# Mutating a minibinder against Fusobacterium necrophorum guanylate kinase

The target is guanylate kinase from Fusobacterium necrophorum.

Target sequence: MGKSATGKSTIINYITKRNSDFFSVKSYSDRPIRENDPNDINTHIFVDKKFKKKNVLSIYEDKTNNYENWITDDCFHEEKINLFAIDSISFIDFYTKYNKRYEIIGVYLYLDEKEREQRFKKRSSLPFSSEEHLSHKHLDDNKTPYIMINITNKDISACVESFDQISFVHFRK

Starting binder sequence: MRKVVVAIIAADSRPPPTEEEKAELARRNDEYIRRAKDDASDEHARRFAELFEAMARRDPDVELFGNLPPRDQ

Predicted complex (target, then binder):
Amino acid sequence: MGKSATGKSTIINYITKRNSDFFSVKSYSDRPIRENDPNDINTHIFVDKKFKKKNVLSIYEDKTNNYENWITDDCFHEEKINLFAIDSISFIDFYTKYNKRYEIIGVYLYLDEKEREQRFKKRSSLPFSSEEHLSHKHLDDNKTPYIMINITNKDISACVESFDQISFVHFRK
Amino acid sequence: MRKVVVAIIAADSRPPPTEEEKAELARRNDEYIRRAKDDASDEHARRFAELFEAMARRDPDVELFGNLPPRDQ
């Protein structure tokens, strides 16, 4: 959900492929599915623009491309640890409203600016702007605690190991 | 039990913390963890602090943020 410049779907897919304690959340979207993105079906539930939204927990609007992405409670697995890709503004709203209803753990994936710029350019023809992608500033300004993982020099296997601790802590109750 | 949601947030170009910022972060994180463990009415904060400690023990690239003042930039 929200802008994607970091390969979040790639990391989520790798985690869930190798660790069955995790579930990859799909968000609703009323945009057309993209033929050149094989991850769209794995990350979204595509609906018609006439679809009636009910009990929306978090919503992202892309006014430029005229679509919305949103989640409802049914998007979350009952027993597994839900991995949910979200932008910082939507996360702050979701955390503020629902941190009593859900156990919400913010994880911010830090990627060096040059690496992030390279990844963004591969996925978009739009100009890259570091100010428009400063997700951590939103979190810091709103004093929303989050766990930062610096992934700049990690291969994907190392990223998954960092997430394994979430599984260990959660299931040892 | 509440459903568990790990919200994975976009990476950006946060500059590495300076040595002074690291020291201040460590102090604030110690205080945050202490308060979270002492507050019996806030199980979420306690569990979050516990998770952070477990992750940081194994991975030096893991930091706790959100308590630092914004940088002057």

Every structure and every effect on binding described here comes from computation, not experiment.

## G66K

The binder's loop residue Gly66 only brushes target Asp140 and the stretch from Lys143 to Tyr146. Relative to the starting design, G66K is predicted to weaken the association, so it is dropped. The lysine finds no lasting partner, and this loop may need glycine's small size or backbone freedom.

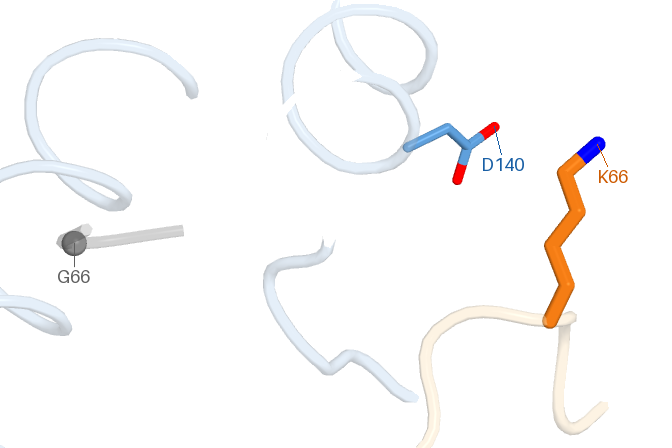
G66K near target Asp140, with the old binder overlaid on the new pose, the old side chain gray, the new one orange and target residues blue. In every panel, a dashed line is a polar contact in that particular model; only those that persist from model to model count as bonds in the text.

## V5I+L51V

Val5, in the binder's first strand, touches target Phe76, Phe84 and Tyr102. Leu51, in its second helix, meets target Ile105, Ile147, Ile166 and Val169. Adding V5I+L51V should make binding no different in the model, and neither is kept. Ile5 reaches target Phe94, while Val51 retains only Val169. The helix may tolerate this loss because binder Met55 picks up Ile166.

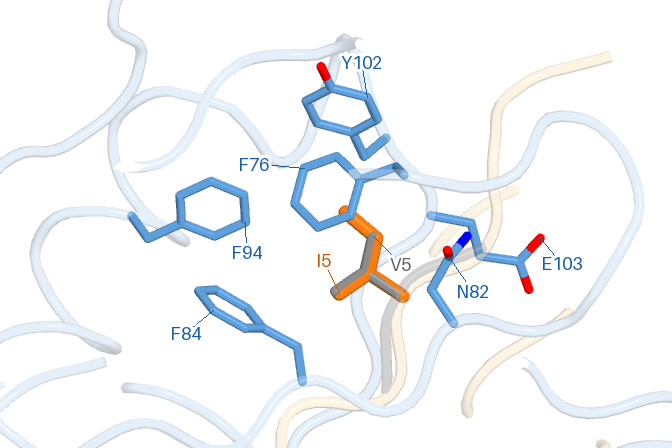
V5I among target Phe76, Phe84, Phe94 and Tyr102.

## D61H

Binder Asp61, in a loop, forms a salt bridge with target Lys154 and a backbone hydrogen bond with Asn150. With the starting design as the baseline, D61H lowers predicted affinity and is discarded. Histidine keeps the backbone bond and still touches Lys154, but the salt bridge disappears, plausibly explaining the cost.

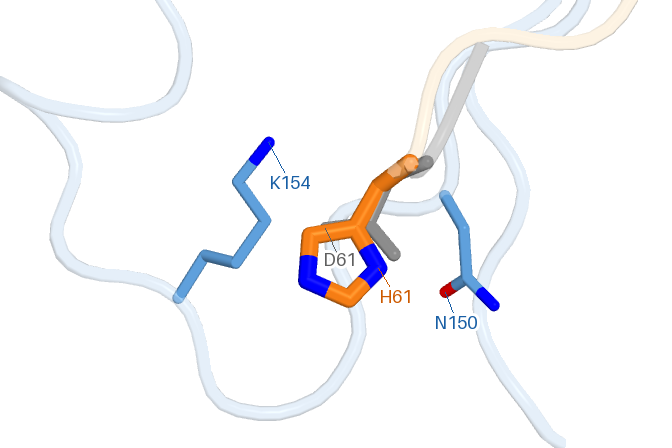
D61H beside target Asn150 and Lys154.

## E50A

Glu50, in the binder's second helix, has no persistent contact with the target. Under E50A, computed affinity hardly moves, and the starting design stays. Alanine makes no contact either, so this side chain probably matters little to the interface.

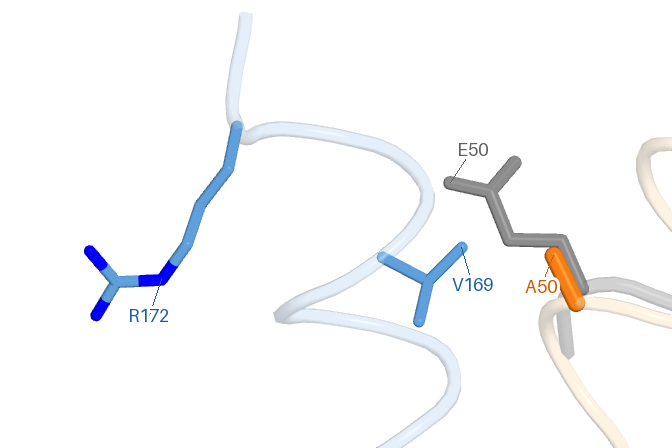
E50A near target Val169 and Arg172.

## A54W

On the same binder helix, Ala54 just grazes target Gln165 and Val169. Once A54W is made, the binder is expected to grip more tightly than the starting design, and this variant becomes the best design so far. Tryptophan lies against Gln165, Phe168 and Val169 and hydrogen-bonds to Gln165. Its broad ring likely covers target helix surface that alanine leaves exposed.

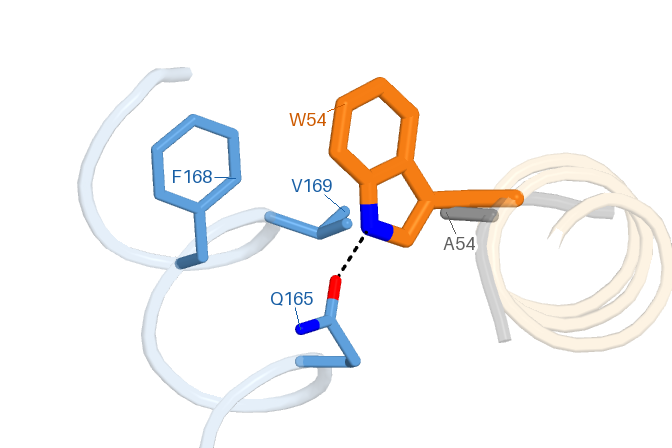
A54W against target Gln165, Phe168 and Val169.

## V5I

Binder Val5 sits among target Phe76, Phe84 and Tyr102, with its backbone bonded to Glu103 and Ile105. V5I alone gives a predicted hit comparable to the best design so far and is not kept. Isoleucine preserves these interactions and adds target Phe94, but valine apparently fills the site well enough.

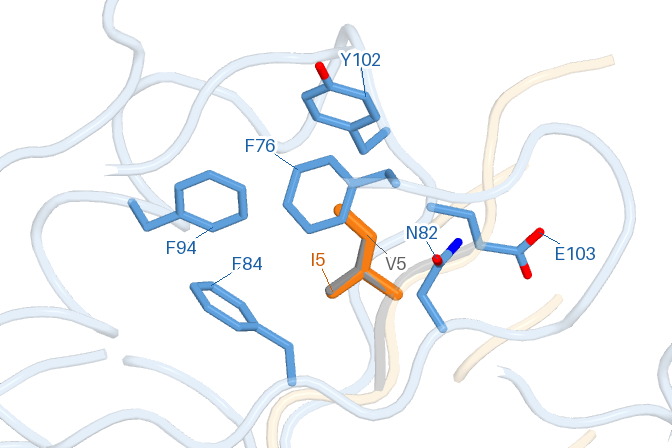
V5I with target Phe76, Phe84, Phe94, Tyr102 and Glu103.

## F48Y

Phe48, in the binder's second helix, rests on target Ile105, Pro145, Tyr146 and Ile147. Relative to the best design so far, F48Y weakens the modelled association, so phenylalanine stays. Tyrosine hydrogen-bonds to the backbone of target Gly106 but loses Tyr146. Burying a hydroxyl in this greasy patch may cost more than the new bond returns.

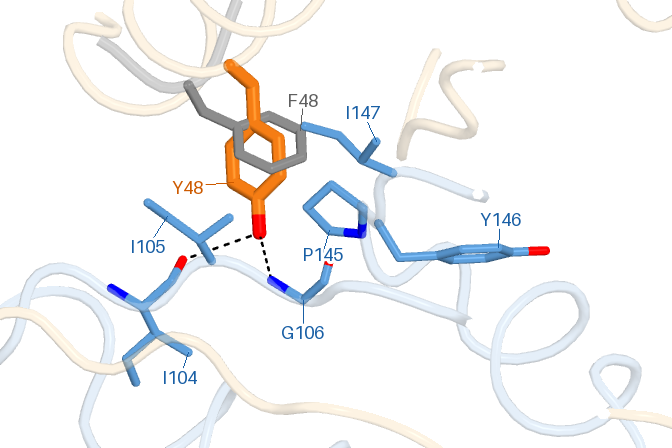
F48Y among target Ile105, Gly106, Pro145, Tyr146 and Ile147.

## I9F+H44N

Ile9, in the binder's first strand, contacts target Ser88, Phe91, Tyr108 and Leu139. His44, in its second helix, touches target Glu103 and hydrogen-bonds to the Ile104 backbone. Adding I9F+H44N is predicted to make binding tighter, and both mutations join Trp54 in the best design so far.

Phe9 keeps the old contacts and extends to target Gly106, Val107 and Tyr146. Asn44 bonds to the backbone of target Asn99 and Tyr102 instead of Ile104. Fuller packing, better-placed hydrogen bonds or both could be responsible, since the mutations arrive together.

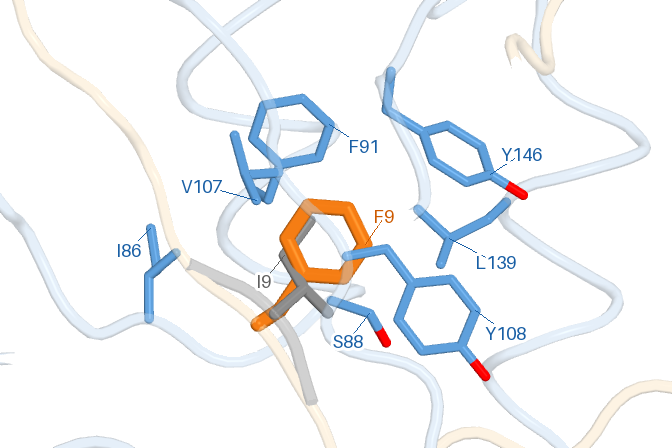
I9F among target Ser88, Phe91, Val107, Tyr108, Leu139 and Tyr146.

## V5I+A7F

Along the binder's first strand, Val5 meets target Phe76, Phe84 and Tyr102, and Ala7 touches Phe91. With the best design so far as the baseline, V5I+A7F leaves predicted affinity about level, and neither is retained. Phe7 adds target Phe84, Ile86, Phe94 and Ile104, while Ile5 trades Phe84 for Asn82 and Phe94. The larger side chains may partly compete for the same space.

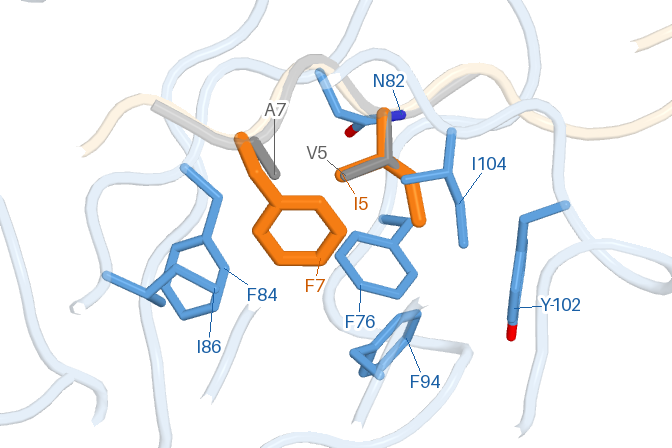
V5I+A7F among target Phe76, Phe84, Ile86, Phe94, Tyr102 and Ile104.

## F65P

Phe65, in the binder's second strand, pairs its backbone with target Tyr146 and leans on Tyr146 and Met148. Under F65P, computed affinity falls sharply, and the mutation is rejected. The backbone bond and the Met148 contact vanish, and the binder shifts on the target. Proline has no amide hydrogen to donate and fits strands poorly, so it probably disrupts the pairing.

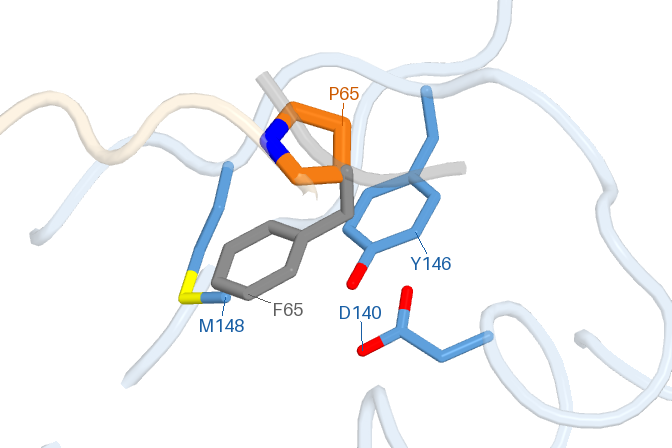
F65P near target Asp140, Tyr146 and Met148.

## D12E+E63L

Binder Asp12, in a loop, hydrogen-bonds to target Tyr108 and touches His136. Glu63, in the second strand, pairs with and rests against target Met148. With D12E+E63L, the binder is expected to grip about as tightly as the best design so far, which stays unchanged. Glu12 loses the side-chain bond to Tyr108 and meets target His133, while Leu63 keeps the Met148 contacts. Both backbones stay bonded, which may explain the tolerance.

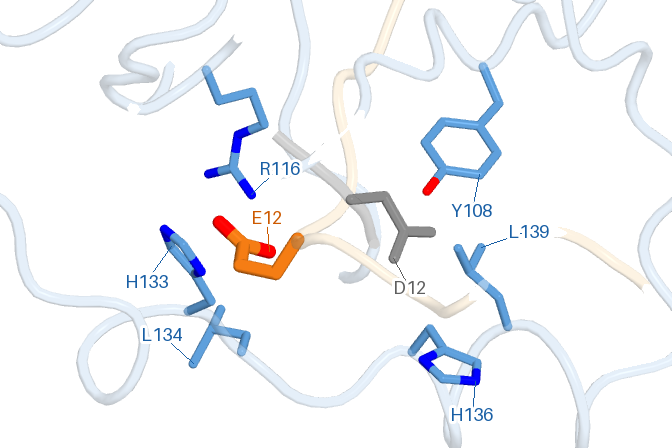
D12E near target Tyr108, His133 and His136.

## A10S

Ala10, just past the binder's first strand, touches target Lys8. The A10S variant is a predicted hit on a par with the best design so far and is not carried forward. Serine keeps that contact, and its hydroxyl gains no bond to the target.

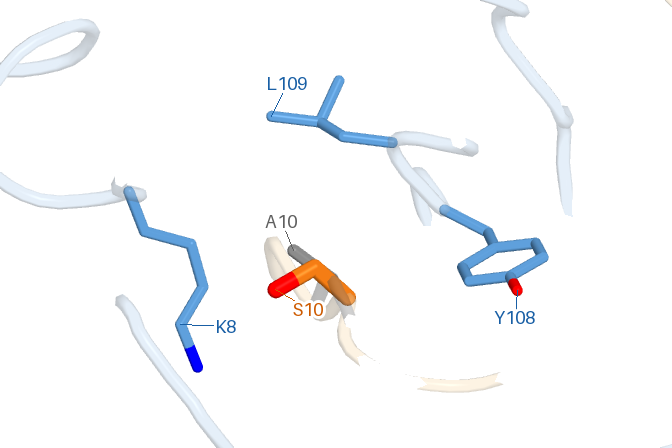
A10S beside target Lys8, Tyr108 and Leu109.

## N44L

Binder Asn44 hydrogen-bonds to the backbone of target Asn99 and Tyr102 and touches Glu103. Relative to the best design so far, N44L greatly weakens the predicted association, so asparagine remains. Leucine still touches Glu103, but its side chain cannot form hydrogen bonds. Both histidine and asparagine bond to target backbone from here, suggesting that this position needs a polar group.

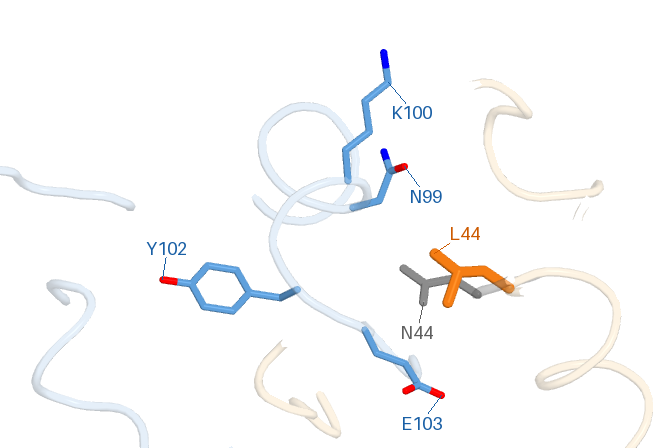
N44L near target Asn99, Tyr102 and Glu103.

## V5I

With Phe9, Asn44 and Trp54 in the binder, Val5 still contacts target Phe76, Phe84 and Tyr102. Adding V5I should leave modelled binding essentially the same, so valine stays. Isoleucine again reaches target Phe94, showing that an extra contact need not bring a predicted benefit.

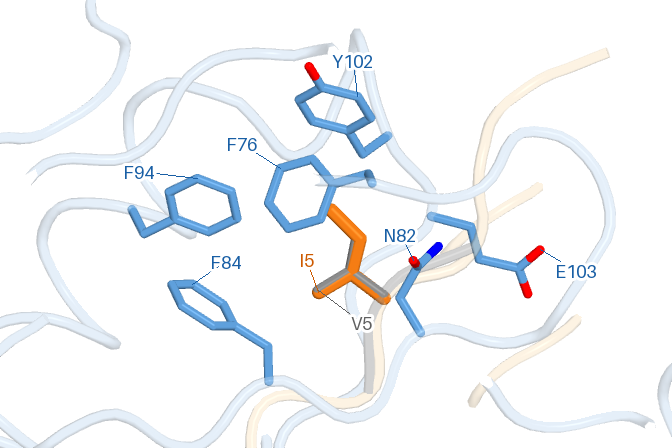
V5I surrounded by target Phe76, Phe84, Phe94 and Tyr102.

## D12E+E63T

Binder Asp12 bonds to target Tyr108 and touches His136, while binder Glu63 lies along target Met148. Against the best design so far, D12E+E63T keeps predicted affinity near baseline, and neither is adopted. Glu12 now hydrogen-bonds to target Ser88 and Ser135. Thr63 retains the backbone bond to Met148 but loses the side-chain contact. These changes may offset each other, or may simply matter little.

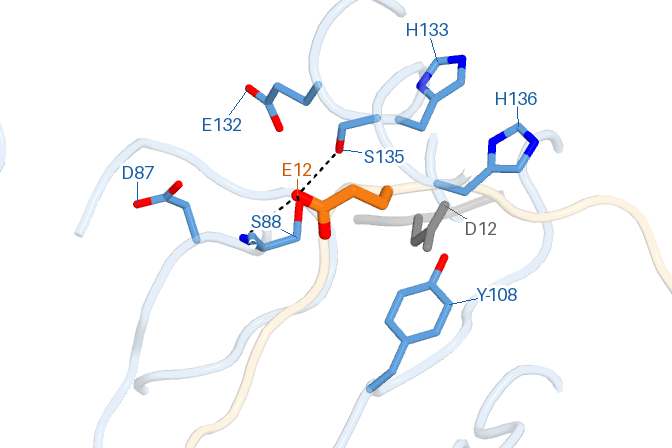
D12E near target Ser88, Tyr108, Ser135 and His136.

## E63Y

Binder Glu63 meets target Met148 through both backbone and side chain. Under E63Y, computed affinity moves upward, and the mutation is kept. Tyrosine has the same partner, so its contacts do not explain the gain. An aromatic ring may suit methionine, whereas removing the charge seems insufficient, since leucine and threonine bring no gain alongside D12E. Elsewhere, binder Asp12 gains a bond to target Ser88, and binder Asp61 loses its salt bridge to Lys154.

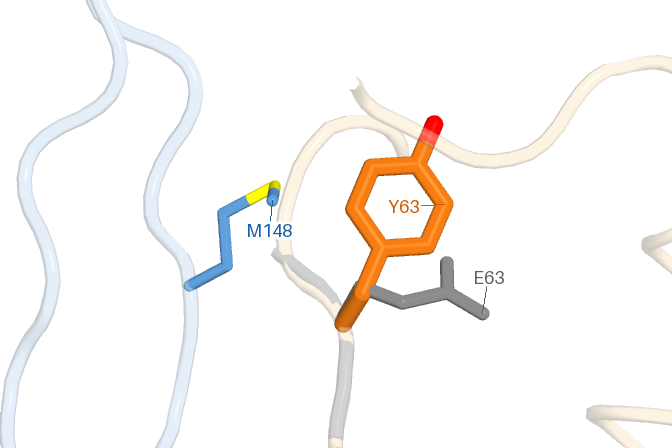
E63Y beside target Met148.

## What this target wants from a binder

The best design overall carries I9F+H44N+A54W+E63Y and is predicted to bind far more strongly than the starting design, with a confidently modelled interface.

Final binder sequence: MRKVVVAIFAADSRPPPTEEEKAELARRNDEYIRRAKDDASDENARRFAELFEWMARRDPDVYLFGNLPPRDQ

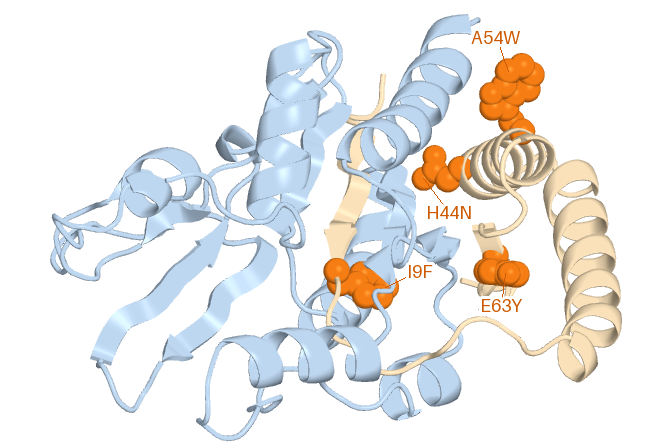
The final complex, with the target pale blue, the binder pale orange and side chains that differ from the start as orange spheres.

The predictions favor a binder that pairs its strands with the target's. Binder residues 3 to 9 run between target strands, bonding to Asn82 through Ile86 on one side and Glu103 through Leu109 on the other. Val5, Val6, Ile8 and Phe9 supply hydrophobic packing, although Phe9 is tested only together with Asn44. Binder residues 61 to 65 pair with target Tyr146 through Asn150, where the predictions favor tyrosine at 63 and phenylalanine over proline at 65.

On the binder's second helix, they favor a hydrogen-bonding side chain such as asparagine at 44, phenylalanine at 48 over target Ile105 and Ile147, and tryptophan at 54 against target Gln165, Phe168 and Val169. Aspartate is preferred to histidine at 61, though its salt bridge is absent from the final model.

The mutations to avoid, by these predictions, are above all proline at 65 and leucine at 44, followed by tyrosine at 48, histidine at 61 and lysine at 66. Binder positions 5, 7, 10, 12, 50 and 51 accept the substitutions tried, some only in pairs, without a predicted gain.